User: The target is a putative nucleotidyltransferase from Halanaerobium, and the binder is an antibody Fv.

Target sequence: MSKKYPLLFKDSKKEEKEKRRQEALTKAKEAAKVLKEKYKAEKVVLFGSVLDQDRFYLRSDVDLAVFGLKDELFYKAYAEVMNILSGFEVDLLDYKECRESFKKEIKERGVEL

Starting heavy and light chains: VH: QVQLQESGPGLVKPSETLSLTCTVSGFSIKGFLWHWVRQAPGKGLEWLGVIFDSGSSSYNTPFTSRLTISVDTSKNQFSLKLSSVTAADTAVYYCARRNQRSFGHWGQGTLVTVSS VL: EIVLTQSPDFQSVTPKEKVTITCRASQSIRFHLHWYQQKPDQSPKLLIKHADVLESGIPSRFSGSGSGTDFTLTINSLEAEDAATYYCQQGKEISATFGQGTKLEIK

In silico complex, binder last:
């Protein structure tokens, strides 16, 4: 009888990862709003492992691509994004600095926020 | 074109303060990150620190007690002071602009020798 | 602190040959690895940013690859003017770190 309940507790790590992924998605939307409204970015695209519950581990980065962000604003914007996404490792990627393969992934698999 | 030029004394006595200025031309100093990097003769590149146009700075850990980086936006310049120098501080000193994550623009470098 | 270790320290190379230089990071820096060329008595020159993005004006014989901890700079068909010291730099943190350098000489 007691051995039947270990499966319930085994699933808690999967639920913890999904809860963390959902928190990342929520905070990424908040960060995107700041990037667009305060820093006048044209758009913000979420991409990478955060979009896939099977690939997003507890220590995975949150990947954001920003379009139309002025170079002189990049570090101020990044610092504010890292603060909003406190508790996560964040990569802010300036779209114009990407290789074509990364640009293709962002365009084809990314989610505009 | 953005150009950076280091200036200052090429010889400094031990225990004194090494002082350098980087003059930026062709571009406003505002809005970017400005760094000092040094290279001892025959050695690799060593990052010293950064200054933001706000005047905030961050230094490489071994230098936190001796290094001051400052900015003068009205002169389009930023400066380095390294106190209590020894022979180990003999190096070519570079100023550099960091665009996001890499160093795209460098000064020509200036050799500073610490010797009696 | 993120430590970058380059290999080899020194290489003597025949013109027109392919050259490979490696950079290994002590922890993941994802793709935030940049390569510089430094010729004697000159300042460093940015070659490649973000592991594999060639900087404007750099000859196409230079290329980069890698992610995470293992990175490679490749020079296809070495030219005499490529004799220099090459450095990798991590850009993941504001506190930059450089590799110890790889010196290339022409035979």
């Amino acid at each position: 009888m007691s051995k039947k309940y270990p499966l319930l507790f085994k699933d808690s790590k999967k639920e913890e990862k999904e809860k963390r992924r959902q928190e990342a998605l929520t905070k990424a939307k908040e960060a995107a709003k700041v990037l667009k409204e305060k820093y006048k970015a044209e758009k913000v695209v979420l991409f990478g492992s955060v979009l896939d519950q099977d690939r997003f581990y507890l220590r995975s980065d949150v990947d954001l691509a920003v379009f139309g962000l002025k170079d002189e604003l990049f570090y101020k914007a990044y610092a504010e994004v890292m603060n909003i996404l406190s508790g996560f490792e964040v990569d802010l990627l300036d779209y114009k600095e990407c290789r074509e393969s990364f640009k293709k992934e962002i365009k084809e698999r990314g989610v505009e926020l | 074109q953005v150009q950076l030029q280091e200036s200052g004394p090429g010889l400094v006595k031990p225990s004194e303060t090494l002082s350098l200025t980087c003059t930026v031309s062709g571009f406003s100093i505002k809005g970017f990150l400005w760094h000092w990097v040094r290279q001892a003769p025959g050695k690799g590149l060593e990052w010293l620190g950064v200054i933001f146009d706000s005047g905030s700075s961050s230094y490489n850990t071994p230098f936190t007690s001796r290094l001051t980086i400052s900015v003068d936006t009205s002169k389009n310049q930023f400066s380095l002071k390294l106190s209590s120098v020894t022979a180990a501080d003999t190096a070519v000193y570079y100023c550099a602009r960091r665009n996001q994550r890499s160093f795209g623009h460098w000064g020509q470098g200036t050799l500073v020798t610490v010797s009696s | 602190e993120i430590v970058l270790t380059q290999s080899p320290d020194f290489q003597s190379v025949t013109p027109k040959e392919k050259v490979t230089i490696t950079c290994r990071a002590s922890q993941s820096i994802r793709f935030h690895l940049h390569w510089y060329q430094q010729k004697p008595d000159q300042s460093p020159k940015l070659l490649i940013k973000h592991a594999d993005v060639l900087e404007s004006g750099i000859p196409s014989r230079f290329s980069g690859s890698g992610s995470g901890t293992d990175f490679t700079l490749t020079i296809n068909s070495l030219e005499a003017e490529d004799a220099a010291t090459y450095y990798c730099q991590q850009g993941k943190e504001i506190s930059a770190t450089f590799g110890q350098g790889t010196k290339l000489e022409i035979k």

What is the site like?

Reply: It combines aromatic helix residues (target F74, Y75 and Y78), acidic side chains (target D61, D63, D71, E72, D91, D94 and E97) and a basic loop residue, target R99. Numbering runs sequentially along each chain, not by an antibody scheme. All structures and binding outcomes here are a computer model's predictions, not measurements. Each trial is compared with the template, the best design up to that point.

User: What does light D52S, in CDR-L2, do?

Reply: It is predicted to be strongly deleterious. The aspartate lies against target R99, making a salt bridge and a backbone hydrogen bond. With serine, the model finds no reliable binding arrangement, plausibly because the charge pairing is gone.

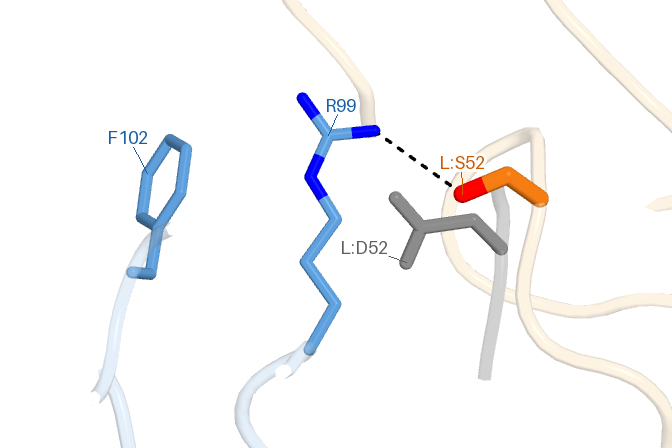
Light D52S near target R99 and F102, with the old side chain gray, the new one orange and target residues blue. Dashes in these pictures mark polar contacts in a single prediction; the text follows the consensus of the predictions, so the two can differ.

User: And heavy L33Y with light D52S/I94L?

Reply: This variant is far less likely to bind, by the model. In the template, heavy L33 rests on target Y75, while light I94 has no consistent partner. The variant cannot be placed with confidence. Light D52S could account for that alone, so the other replacements cannot be judged individually.

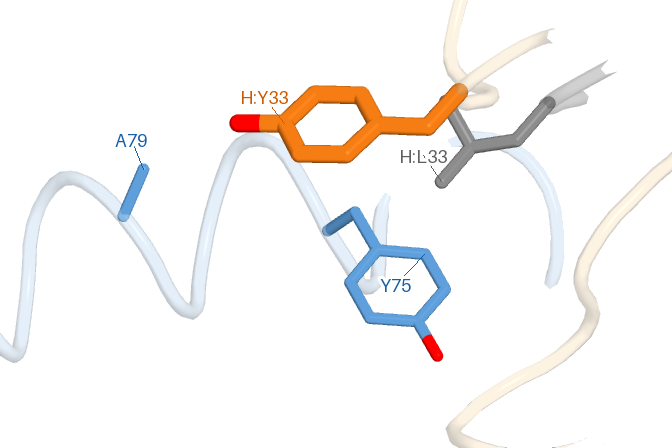
Heavy L33Y with target Y75 and A79.

User: What about heavy G31D/L33I with light D52P?

Reply: Binding is predicted to be much weaker, and no dependable complex emerges. Proline removes the charge that pairs with target R99, and heavy G31D puts an acid beside target D71 and E72, which the glycine only grazes. Either could hurt, as could reshaping heavy 33 against target Y75.

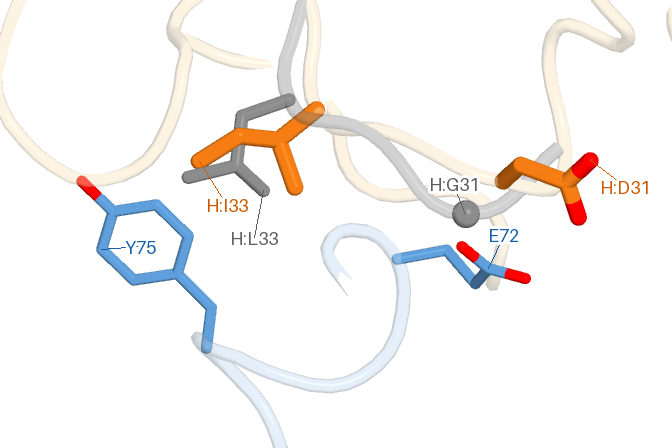
Heavy G31D/L33I laid onto the template's pose, with target E72 and Y75.

User: How does heavy R98I, in CDR-H3, fare?

Reply: It is predicted to be neutral. Arginine's hydrogen bond to target Y75 gives way to nonpolar contact with the same residue, and heavy Q100 loses its backbone hydrogen bond there. The gain and losses may cancel. The starting design remains the template.

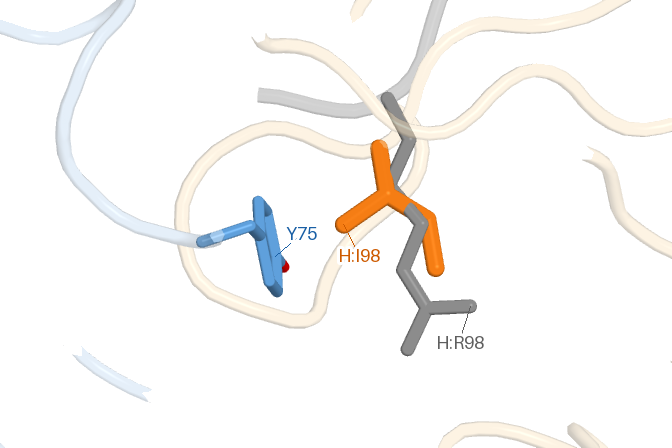
Heavy R98I beside target Y75.

User: What happens with heavy Q100G?

Reply: The model makes binding far less likely. This CDR-H3 glutamine touches target F74 and D94, hydrogen-bonds to the latter and has a backbone hydrogen bond with target Y75. Glycine yields no convincing complex, probably because it removes the side chain and loosens the loop.

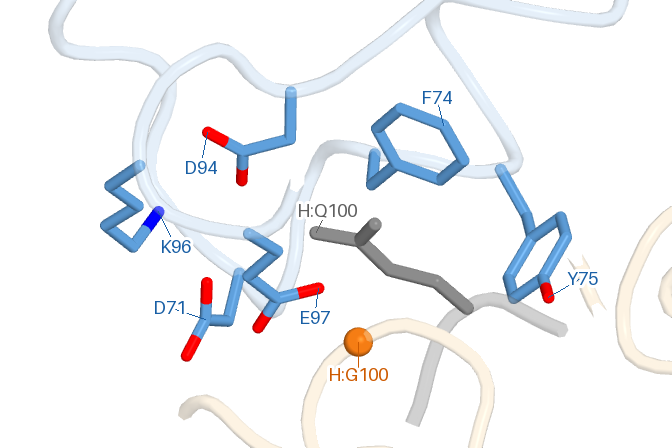
Heavy Q100G among target D71, F74, Y75, D94, K96 and E97.

User: And light V53Q, in CDR-L2?

Reply: Predicted binding is essentially unchanged. Valine sits against target R99, whereas glutamine only brushes target E97, C98 and R99. Close contact also lapses between light D52 and target R99, and between heavy R101 and target Y78. These losses seem tolerable, but the replacement is not kept.

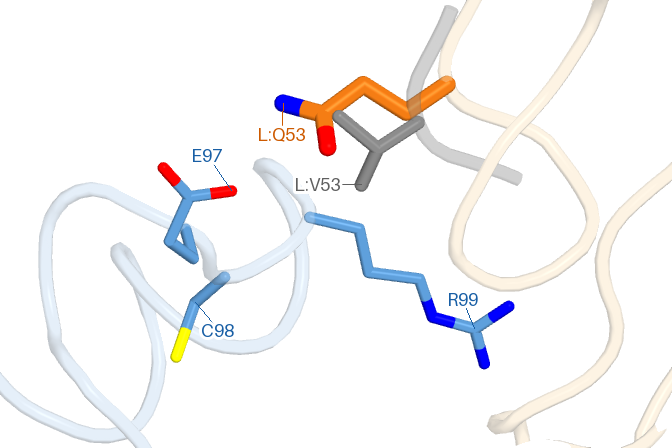
Light V53Q beside target E97, C98 and R99.

User: What does heavy Q100Y do?

Reply: It is predicted to be beneficial, and the variant becomes the template. Tyrosine keeps contact with target F74, Y75 and D94, extends to target L93 and E97, and hydrogen-bonds to the backbone of target L92 and D94. Heavy R101 gives up its backbone hydrogen bond with target Y75. Taken with glycine's result, this suggests a space best filled by a large side chain with a polar tip.

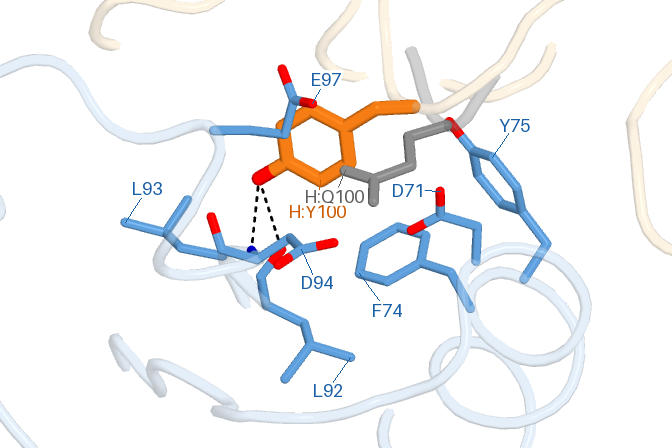
Heavy Q100Y among target D71, F74, Y75, L92, L93, D94 and E97.

User: On that template, what about heavy R98E?

Reply: The variant is predicted to bind much more weakly. The arginine now only skims target Y75, while glutamate presses against it and forms a hydrogen bond, and light R30 settles against target D61. These added contacts do not explain the decline.

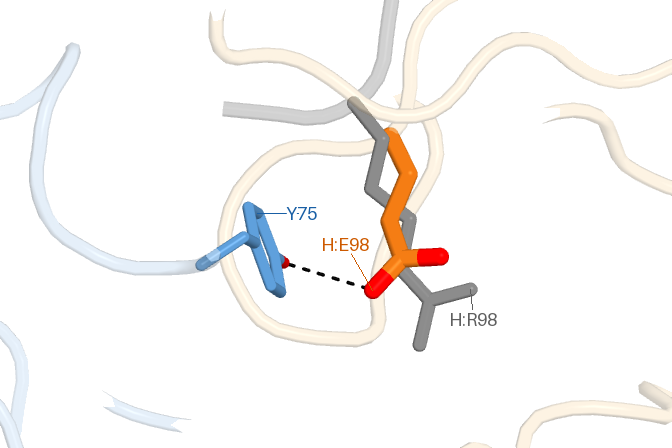
Heavy R98E beside target Y75.

User: How about heavy N99K with light K49R/S95P?

Reply: The combination is predicted to be strongly deleterious. In the template, heavy N99 grazes target Y75, the framework residue light K49 forms a salt bridge with target E97, and light S95 in CDR-L3 has no stable target contact. The variant has no trustworthy bound structure, so the cause is unresolved.

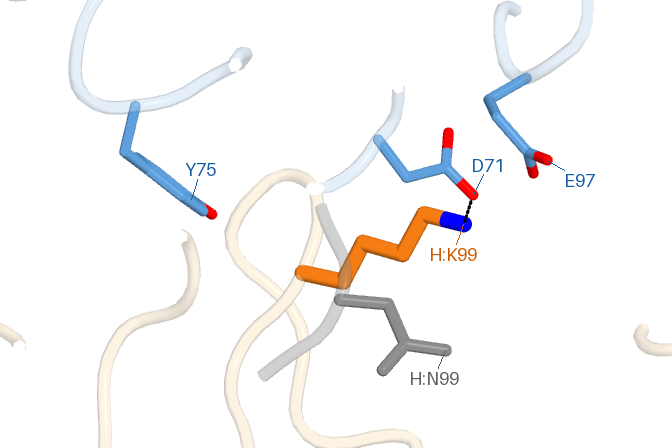
Heavy N99K with target D71, Y75 and E97.

User: And heavy R98E with light K49R/S95P?

Reply: Together they are predicted to be neutral, so the template stays. Light R49 keeps the salt bridge to target E97 and adds a hydrogen bond to its backbone. Heavy E98 meets target Y75, heavy F52 reaches target Y75 and K76, and heavy Y100 hydrogen-bonds to target D71. The light replacements jointly appear to offset the cost of heavy R98E.

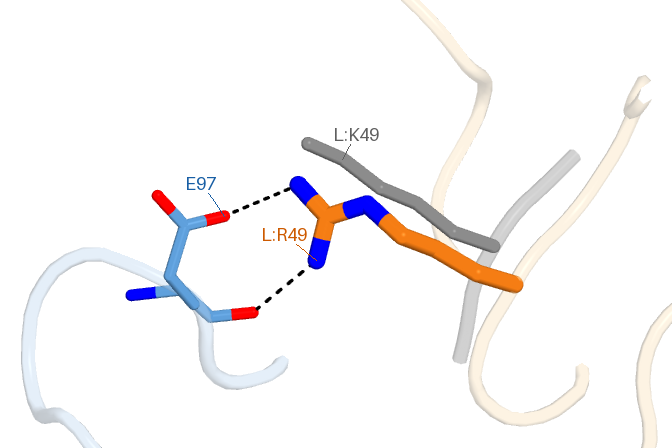
Light K49R beside target E97.

User: What does light S95P do alone?

Reply: By the model, it leaves the antibody far less likely to bind. No reliable complex is found, although the serine has no steady target contact to lose. Proline restricts the backbone, so an indirect effect on CDR-L3 shape is possible.

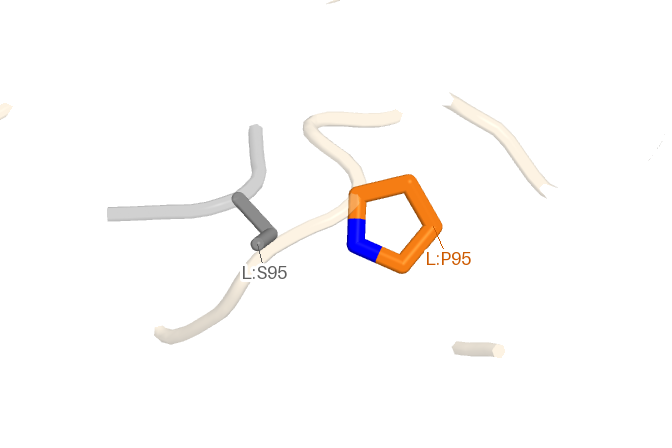
Light S95P, with no target residue close enough to draw.

User: And heavy S57T, in CDR-H2?

Reply: The prediction is neutral, and the replacement is not kept. Neither side chain consistently reaches the target, so the extra methyl group probably has little to act on.

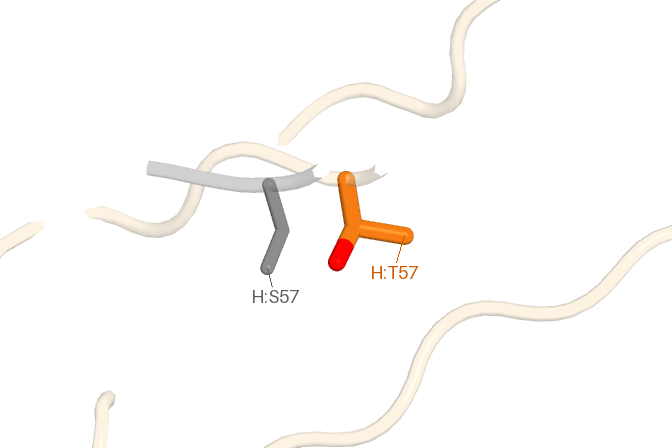
Heavy S57T, with no target residue near enough to show.

User: What about heavy R98E/N99K with light S95P?

Reply: This variant is predicted to bind more tightly and becomes the template. Where asparagine only skimmed target Y75, heavy K99 forms salt bridges with target D71 and E97, a sensible match for that acidic patch. Heavy E98 lies against target Y75 and hydrogen-bonds to it. Heavy F52 gains contact with target Y75 and K76, and light R30 with target D61, while light P95 still has no steady partner.

Heavy R98E and light S95P are each predicted to be deleterious alone, and heavy N99K also appears in an unfavorable combination. The benefit therefore seems to depend on context, and no single replacement earns the credit.

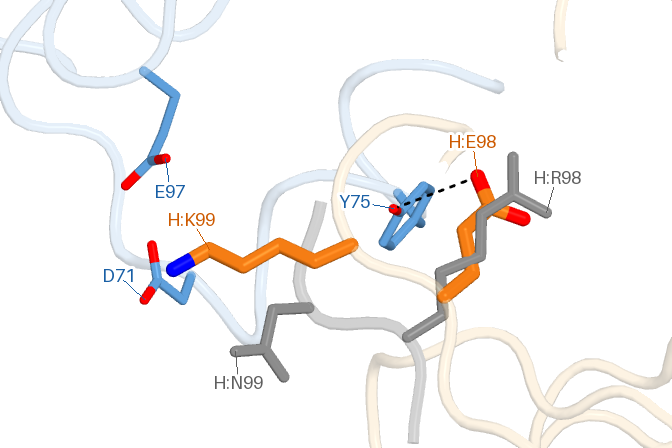
Heavy R98E/N99K with target D71, Y75 and E97.

User: What does light K49R do on this template?

Reply: It is predicted to be beneficial and is carried forward. Arginine retains lysine's salt bridge with target E97 and also hydrogen-bonds to that residue's backbone, which its broader charged group may make easier. New contacts join heavy F32 to target Y75, light F31 to target D91, and light H50 to target R99. The gain comes despite heavy E98 losing its hydrogen bond to target Y75, and heavy R101 its hydrogen bond to target Y78 and salt bridge with target D91.

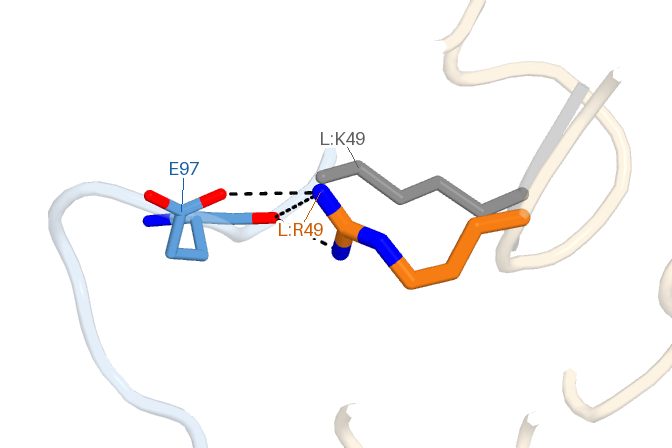
Light K49R with target E97.

User: How does light I94R, in CDR-L3, fare?

Reply: The variant is about as likely to bind as the template, by the model, and is not kept. Neither residue holds a lasting target contact, which may be why the added charge matters little.

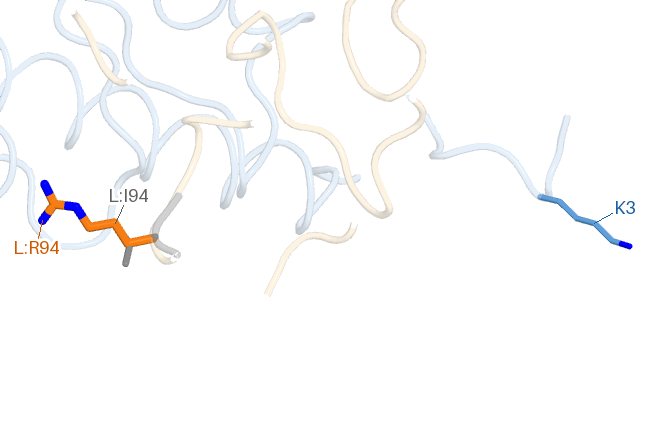
Light I94R with target K3.

User: And heavy G31Y, in CDR-H1?

Reply: Much weaker binding is predicted, so the template stands. Glycine lightly touches target E72 and Y75. Tyrosine leans on target E72, but heavy F32 loses its own contact there, while heavy R101 regains its hydrogen bond to target Y78. The new ring may displace its neighbor, though the contacts hardly explain so large a drop.

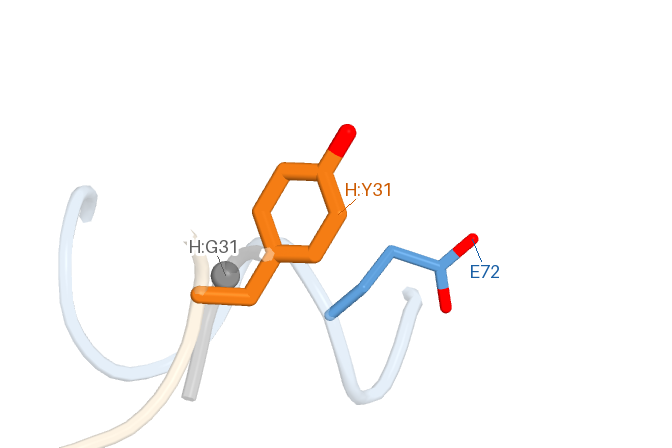
Heavy G31Y beside target E72.

User: Which design is best overall?

Reply: The one carrying heavy R98E/N99K/Q100Y and light K49R/S95P. It is predicted to bind far more tightly than the start, with a confidently modelled interface.

Final sequences: VH: QVQLQESGPGLVKPSETLSLTCTVSGFSIKGFLWHWVRQAPGKGLEWLGVIFDSGSSSYNTPFTSRLTISVDTSKNQFSLKLSSVTAADTAVYYCAREKYRSFGHWGQGTLVTVSS VL: EIVLTQSPDFQSVTPKEKVTITCRASQSIRFHLHWYQQKPDQSPKLLIRHADVLESGIPSRFSGSGSGTDFTLTINSLEAEDAATYYCQQGKEIPATFGQGTKLEIK

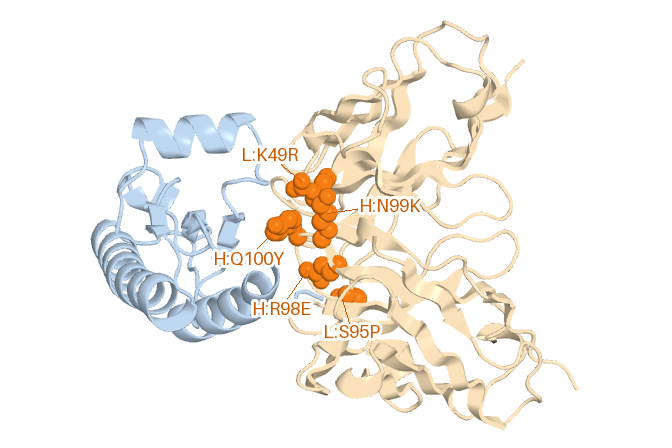
The whole final complex, with the target pale blue, the binder pale orange and side chains that differ from the start as orange spheres.

User: What does this target want from a binder?

Reply: The predictions favor a large aromatic side chain with a polar tip at heavy 100, against target F74, D94 and E97, and arginine at light 49 to engage both the charge and backbone of target E97. They also favor keeping aspartate at light 52, opposite target R99. Single replacements support each of these.

In the final model, heavy F32, L33 and E98 surround target Y75, heavy F52 and R101 meet target K76 and Y78, and light F31 covers target L93 and F102. Light R30, H32 and K92 supply basic or hydrogen-bonding groups to the patch of target D61, D63 and D91. Most of these positions are untested alone. Heavy E98, heavy K99 and light P95 are favored as a set, although the lysine's salt bridges are not among the final model's steady contacts.

The predictions argue against removing the acid at light 52, glycine at heavy 100, bulk at heavy 31, and introducing heavy R98E or light S95P alone. Added contacts do not by themselves mean tighter predicted binding, so each replacement needs judging in the design that will carry it.